# Substitutions in a minibinder against a type 4 pilin

The target was the type 4 pilus major pilin from Pectobacterium.

Target sequence: MKLMKRGLIDTTDTSISTGMRYFGLGMVGAAALLAYYMFFSVSASQAMSTLISAARSGYTYGVGYSGNMVPALIKSKQVAKVFKVDGDKIYNNDGGEVTVVGNGFGFIATTNNVSESTCTKMSPQLSLNDVKSVSINGKSFTSTISETDSAASCNAGRTNTIVVTTNS

Starting binder sequence: MKEVIRLAEEALEKARKGEREEAGQLMSKVSPIVYSKYEELYQPLAKFEYAHNLNLPNKESEKAIEEILEIARKLA

A model of the two together, with the target as the first chain:
Amino acid sequence: MKLMKRGLIDTTDTSISTGMRYFGLGMVGAAALLAYYMFFSVSASQAMSTLISAARSGYTYGVGYSGNMVPALIKSKQVAKVFKVDGDKIYNNDGGEVTVVGNGFGFIATTNNVSESTCTKMSPQLSLNDVKSVSINGKSFTSTISETDSAASCNAGRTNTIVVTTNS
Amino acid sequence: MKEVIRLAEEALEKARKGEREEAGQLMSKVSPIVYSKYEELYQPLAKFEYAHNLNLPNKESEKAIEEILEIARKLA
Repeated sequence: MKLMKRGLIDTTDTSISTGMRYFGLGMVGAAALLAYYMFFSVSASQAMSTLISAARSGYTYGVGYSGNMVPALIKSKQVAKVFKVDGDKIYNNDGGEVTVVGNGFGFIATTNNVSESTCTKMSPQLSLNDVKSVSINGKSFTSTISETDSAASCNAGRTNTIVVTTNS
Repeated sequence: MKEVIRLAEEALEKARKGEREEAGQLMSKVSPIVYSKYEELYQPLAKFEYAHNLNLPNKESEKAIEEILEIARKLA
């Protein structure tokens, strides 16, 4: 260890030391970009999880969930942090509309026009959120979605529809 | 509305033949059209999604598609 330590320190002349500084600045920039990309991926699944959690607070005891729940969700201000709000509608980061429609004891949360990348990363995460089903482009999964299943089911482009179905 | 009717008619035909996954794929194309424009169709579409995604008997999915078509044709 002495030789490597001395070799690295002693041979880190001005040009190597300058390269390490620019490499360090580039590493910070790259880390920020990676955090941004990870945030969008995590934000997509976390946004839907936040939406599902917020929708469950709208349960009316004895009645359940009914109708278009999005206007009430917008008023809760929880969805504005994770979706784009435009009037009475919300949109995901890929520009697709997101909807929540009550259906008695459960509700249907749909995110439309999702990119292939978001679809592939988000779908396995949604199946872990204590929901009854996640469907990808009409293919229904009632248990944990594997990365292989999501890759096979998600299409190129912003053409993907992901539907979360609950019964509570 | 013409595209919703076309897709839903094709989906109903597939569902009646027992081609459940093909029906689901067709109906997944209906979702963005309905949710962007046709709030009158939200409930029967939600009914379809519930029946389809929870593997309820195929007749439940077919009834939901028939309801979508009935409303869509009336509005068309």

All structures and outcomes here were computed, and none was confirmed by experiment.

## 1. G24Y

For this binder, G24Y was predicted to hinder binding greatly. Binder G24, in helix 2, only grazed target loop residues N137 and G138, and the mutant could not be placed reliably on the target. Glycine has no side chain, so there may have been too little room for an aromatic ring. The starting design remained the parent, the best design so far.

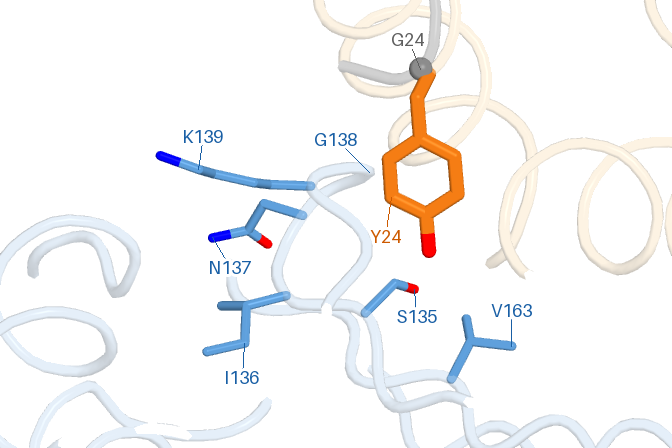
G24Y overlaid on the parent's pose near target N137 and G138, with the old residue gray, the new side chain orange and target residues blue. These views use one predicted model apiece and draw its polar contacts as dashes; the text counts only contacts that most of the models share.

## 2. S31D+Q43E

With S31D+Q43E, binding was expected to be poorer. In the parent, S31 in helix 2 hydrogen-bonded to target N112, and Q43 in helix 3 to the backbone of target G102. The new carboxylates cannot donate hydrogen bonds and are costly to bury, a possible explanation. However, the mutant's pose was uncertain and neither substitution was tested alone. Both were dropped.

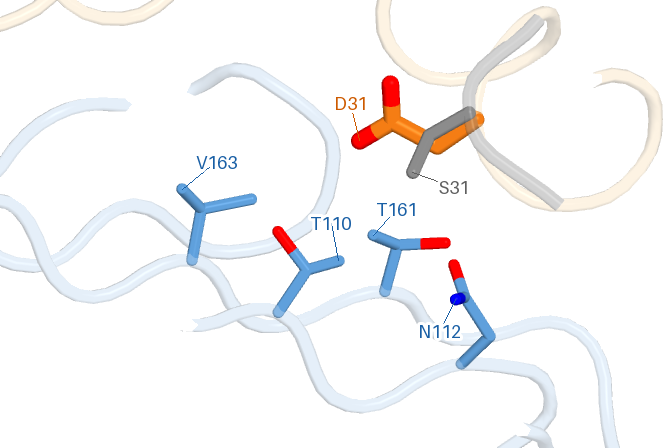
S31D beside target T110, N112 and T161.

## 3. P32A

The computed result for P32A was weaker binding. Binder P32, in helix 2, rested against target N112, which alanine scarcely reached. Binder S28 also lost its hydrogen bond to the backbone of target N137, and the backbone of binder N53 lost its bond to target S133. The proline ring may therefore have helped seat the wider interface, and it was retained.

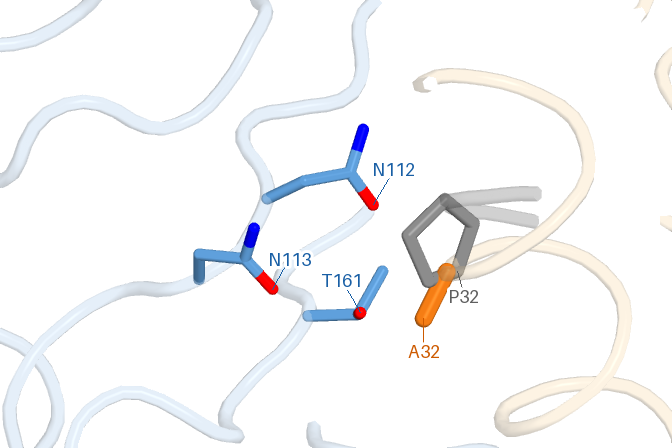
P32A beside target N112, N113 and T161.

## 4. Y35K+N55K

The predicted effect of Y35K+N55K on binding, judged against the parent, was a large reduction. Both positions lay in binder loops: Y35 leaned on target strand residues T99 and T110, while N55 only brushed target T142. The mutant had no dependable pose, so contacts could not show which lysine mattered. The parent was kept.

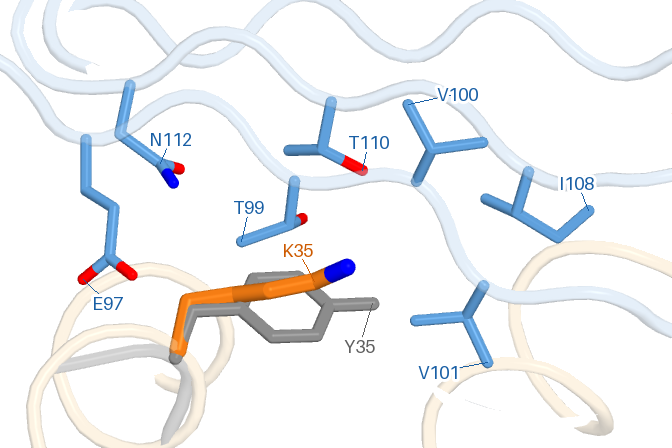
Y35K overlaid on the parent's pose near target E97, T99 and T110.

## 5. G24H+E49V

G24H+E49V was predicted to hinder binding severely, and the pair was discarded. Histidine added bulk near target N137 and G138, as tyrosine had. In binder helix 3, valine replaced E49, which had lain against target I108 and V163. Crowding at binder position 24 would fit, but valine also favors helices less than glutamate does, and no reliable pose separated these explanations.

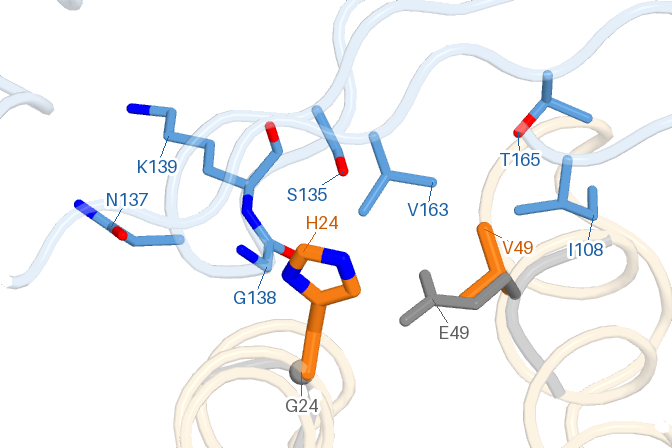
G24H+E49V overlaid on the parent's pose near target I108, N137, G138 and V163.

## 6. E39R

With E39R, binding was expected to be much poorer. Binder E39, in helix 3, had hydrogen-bonded to target loop residue N68. Arginine is longer and oppositely charged, which may have been unfavorable near target K89, although the mutant's placement was too uncertain to tell. Glutamate stayed.

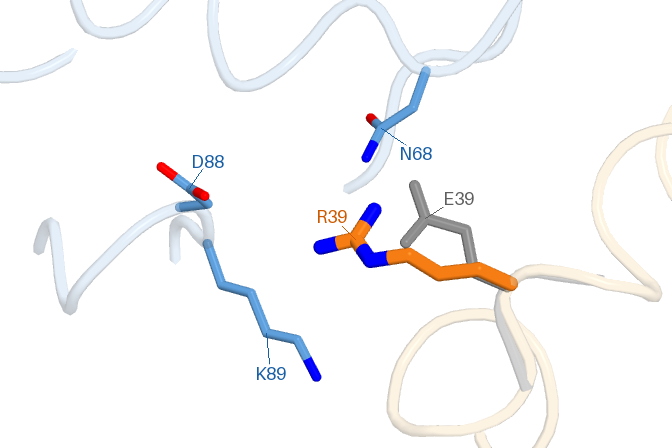
E39R overlaid on the parent's pose near target N68, D88 and K89.

## 7. G24Y+Y35W

For G24Y+Y35W, the computation gave far weaker binding, and neither substitution was kept. Tryptophan enlarged the binder ring that had met target T99 and T110, but its own contacts were unresolved. Because G24Y alone had already caused a large loss, this mutant said little about tryptophan.

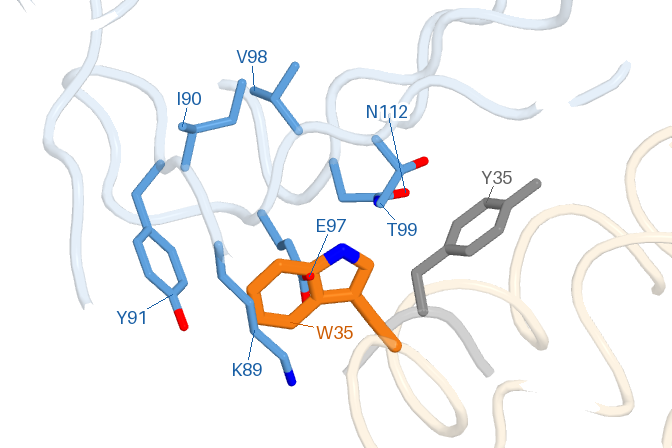
Y35W overlaid on the parent's pose near target Y91, E97 and T99.

## 8. S28L

Judged against the parent, S28L brought a large reduction in predicted binding. Binder S28, in helix 2, nestled against target N137 and hydrogen-bonded to that residue's backbone, while its own backbone bonded to target T161. Leucine removed the hydroxyl and added bulk, and either change could have disturbed this close polar fit. No trustworthy pose emerged, and serine was retained.

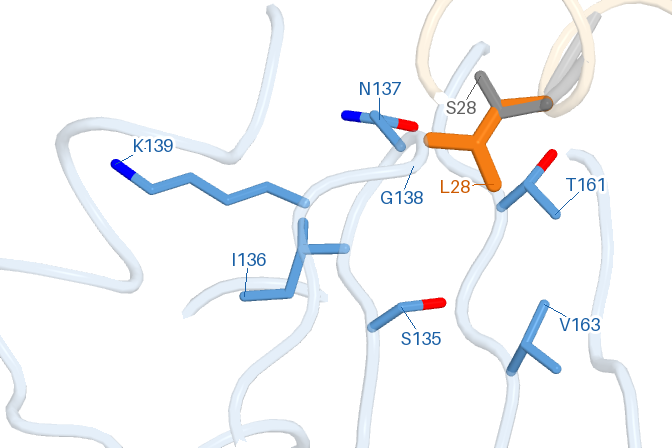
S28L overlaid on the parent's pose near target N137, G138 and T161.

## 9. S28Q

For this binder, S28Q was predicted to hinder binding greatly. Glutamine can donate hydrogen bonds, as serine had to the backbone of target N137, yet this mutant also lacked a reliable pose. Taken with S28L, this suggested that polarity was insufficient and that the side chain needed to be short. The parent stood.

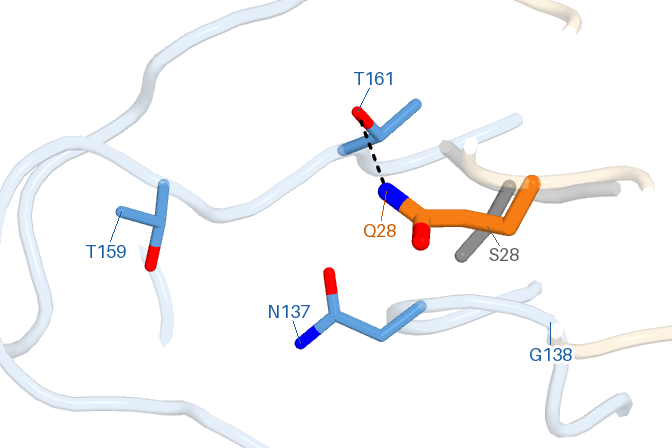
S28Q beside target N137, G138 and T161.

## 10. S36T+Q43P

With S36T+Q43P, binding was expected to be far poorer. The backbone of binder loop residue S36 had hydrogen-bonded to target K89, a bond threonine could in principle keep. Proline could not reproduce the bond from binder Q43 to target G102 and might have distorted helix 3. That made it the likelier culprit, though the unresolved pose left this open. Both were dropped.

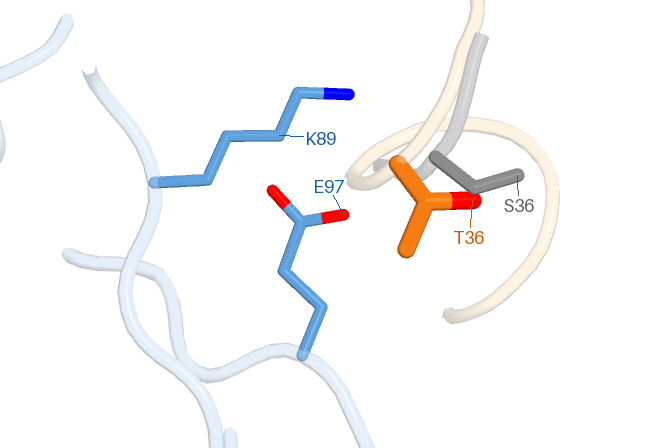
S36T overlaid on the parent's pose near target K89 and E97.

## 11. L54W

The computed result for L54W was much weaker binding. Binder L54, in helix 3, sat against target strand residues K132 and T165. The broad, rigid tryptophan ring may not have fitted there, but the mutant could not be positioned with confidence. Leucine stayed.

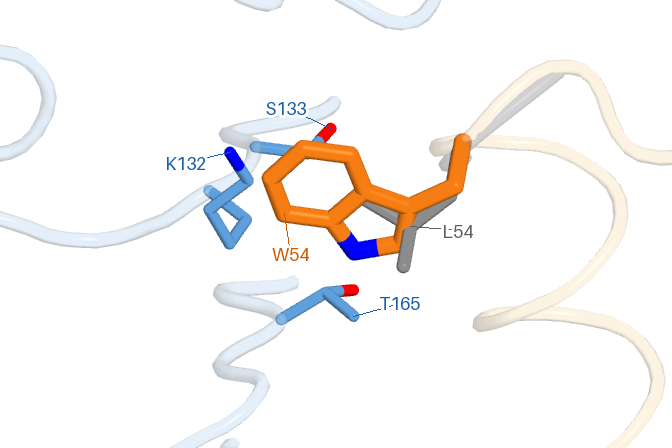
L54W overlaid on the parent's pose near target K132, S133 and T165.

## 12. Y35S

The predicted effect of Y35S on binding was a large improvement over the parent. Where the loop tyrosine had lain against target T99 and T110, serine contacted target E97. Neighboring binder S36 exchanged its backbone bond to target K89 for hydrogen bonds to target Y91 and E97.

There were apparent costs: binder Y42 lost its packing against target N68 and V101, and binder E39 came near the like charge of target D88. Removing the ring plausibly let the loop settle into a polar network that outweighed them. Lysine and tryptophan had appeared here only alongside other substitutions, so they offered no clean comparison. This mutant became the parent.

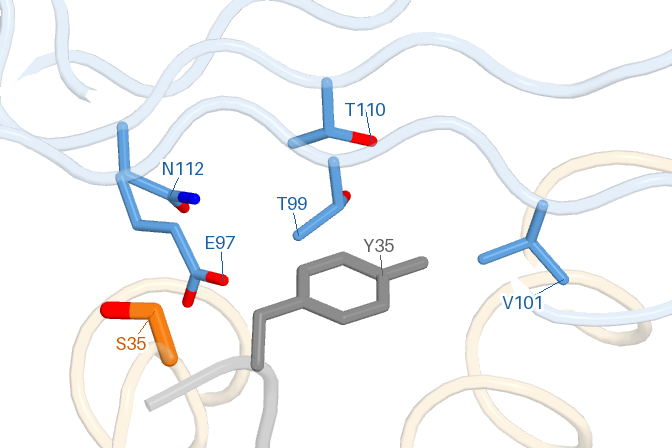
Y35S beside target E97, T99 and T110.

## 13. Q25Y

For this binder, Q25Y was predicted to be roughly binding-neutral. Binder Q25, in helix 2, had only skimmed target N137 and G138, whereas tyrosine lay against N137. Binder K29 gained a hydrogen bond to the backbone of target T159, but binder S28 lost its bond to the backbone of target N137. These changes may have cancelled, and Q25Y was not carried forward.

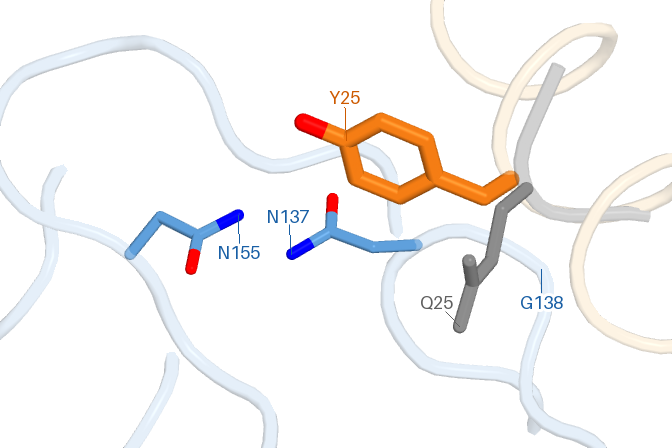
Q25Y beside target N137, G138 and N155.

## 14. E49D+A76Q

With E49D+A76Q, binding was expected to be better. In binder helix 3, aspartate kept glutamate's charge and its contact with target V163 but no longer packed against target I108. Position 76, at the binder's C terminus, made no lasting target contact before or after. A shorter acid may have held its charge farther from the nonpolar isoleucine, but neither substitution was tested alone, so the gain belonged to the pair. Both entered the parent.

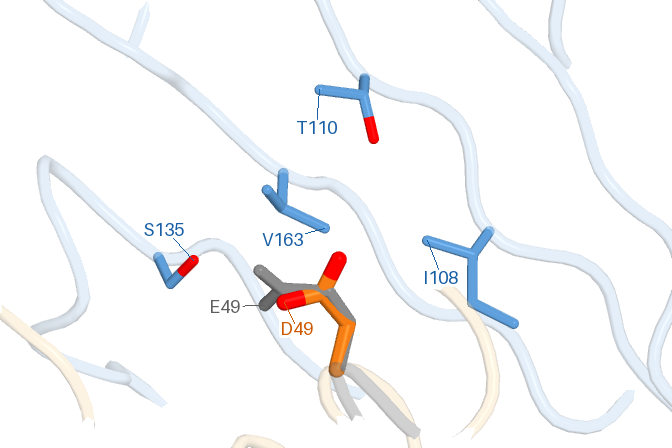
E49D beside target I108, S135 and V163.

## 15. S31N+N53T

For S31N+N53T, the computation gave far weaker binding. Binder position 31 traded its hydrogen bond to target N112 for packing against target T161. In helix 3, binder T53 kept asparagine's bonds to target S140 and T165 and added bonding to target S133, but no longer packed against S140. Binder Y50 gained contact with target T165. The lost N112 bond may have mattered more than these additions, though the pair could not establish that. The parent was kept.

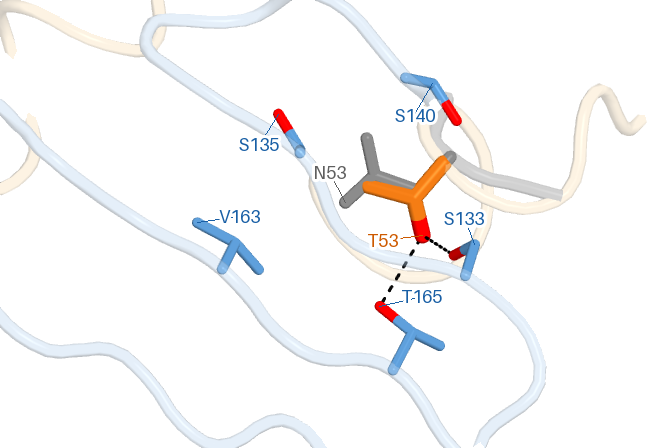
N53T beside target S133, S140 and T165.

## 16. S28F+N53S

Against the parent, S28F+N53S brought a large reduction in predicted binding. Binder F28 spread across target S135, N137, G138, T161 and V163 but lacked serine's hydrogen bonds. Binder S53 bonded to target S135 in place of S140 and T165, while binder Y50 gained contact with target T165 and lost its bond to target N167. Broader packing apparently did not repay the lost polar contacts, and both substitutions were dropped.

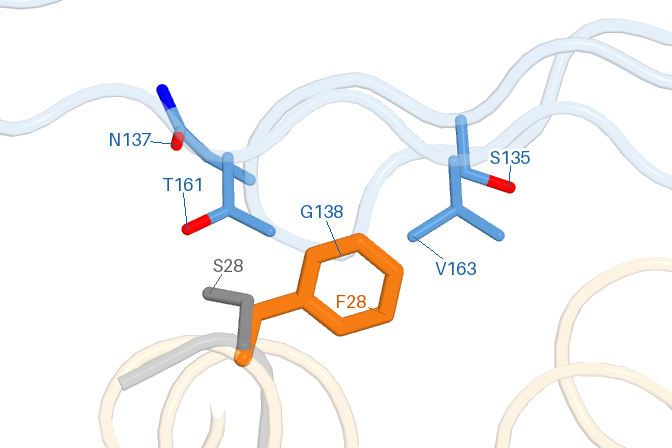
S28F beside target S135, N137, G138, T161 and V163.

## 17. Q25K+S31L

Q25K+S31L was predicted to hinder binding greatly. Binder K25, like glutamine, hardly met target N137 and G138. Binder L31 leaned on target T161 and could not hydrogen-bond to target N112. The backbone of binder S28 lost its bond to target T161, and binder S35 switched from packing against target E97 to hydrogen-bonding with it. A larger residue at position 31 may have displaced helix 2, although a role for lysine was not excluded. The parent stood.

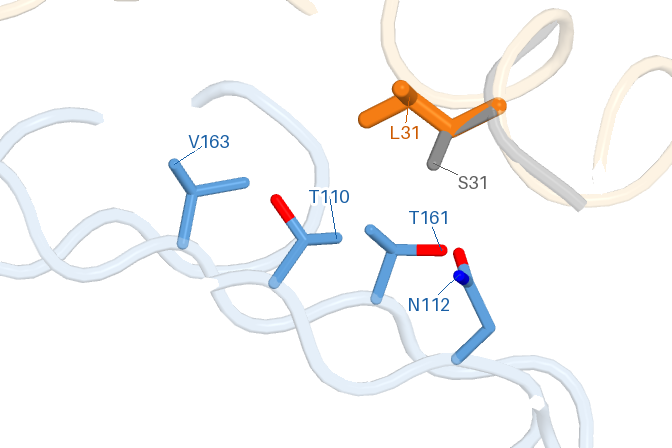
S31L beside target T110, N112 and T161.

## What this target wants from a binder

The best design carried Y35S+E49D+A76Q. It was predicted to bind far better than the starting design, with a confidently modelled interface.

Final binder sequence: MKEVIRLAEEALEKARKGEREEAGQLMSKVSPIVSSKYEELYQPLAKFDYAHNLNLPNKESEKAIEEILEIARKLQ

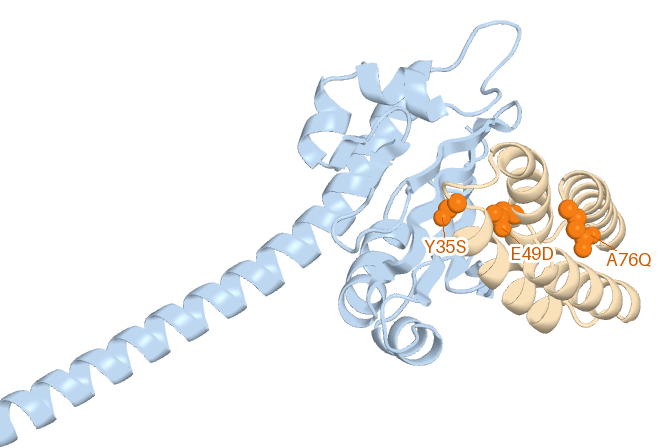
The final complex, with the target pale blue, the binder pale orange and the side chains of Y35S+E49D+A76Q as orange spheres.

In binder helix 2, the predictions favored small residues: glycine at 24, serine at 28 bonding to target N137 and T161, and serine at 31 bonding to target N112. Proline was preferred to alanine at 32 in the starting design. In the following loop, serine at 35 gave the clearest gain, contacting target E97 while binder S36 bonded to target Y91 and E97.

Binder helix 3 carried a mixture of polar and nonpolar contacts. Its acidic E39 formed a salt bridge with target K89, while its Y42, Q43, Y50 and H52 hydrogen-bonded to target E97, G102, N167 and G138, respectively. Binder N53 bonded to target S140 and T165. The binder's small A46 lay against target V101 and I108, its short acid D49 against target V163, and its aliphatic L54 against target K132 and T165. Binder positions 42, 46, 50 and 52 were never varied, so their preferences remained untested.

The predictions argued against bulk at binder positions 24 and 28, arginine at 39 and tryptophan at 54. Replacing binder S31, Q43 or N53 also fared poorly, though only paired substitutions tested them. Overall, they favored short polar side chains that preserved close hydrogen bonds over larger ones that merely touched more of the target.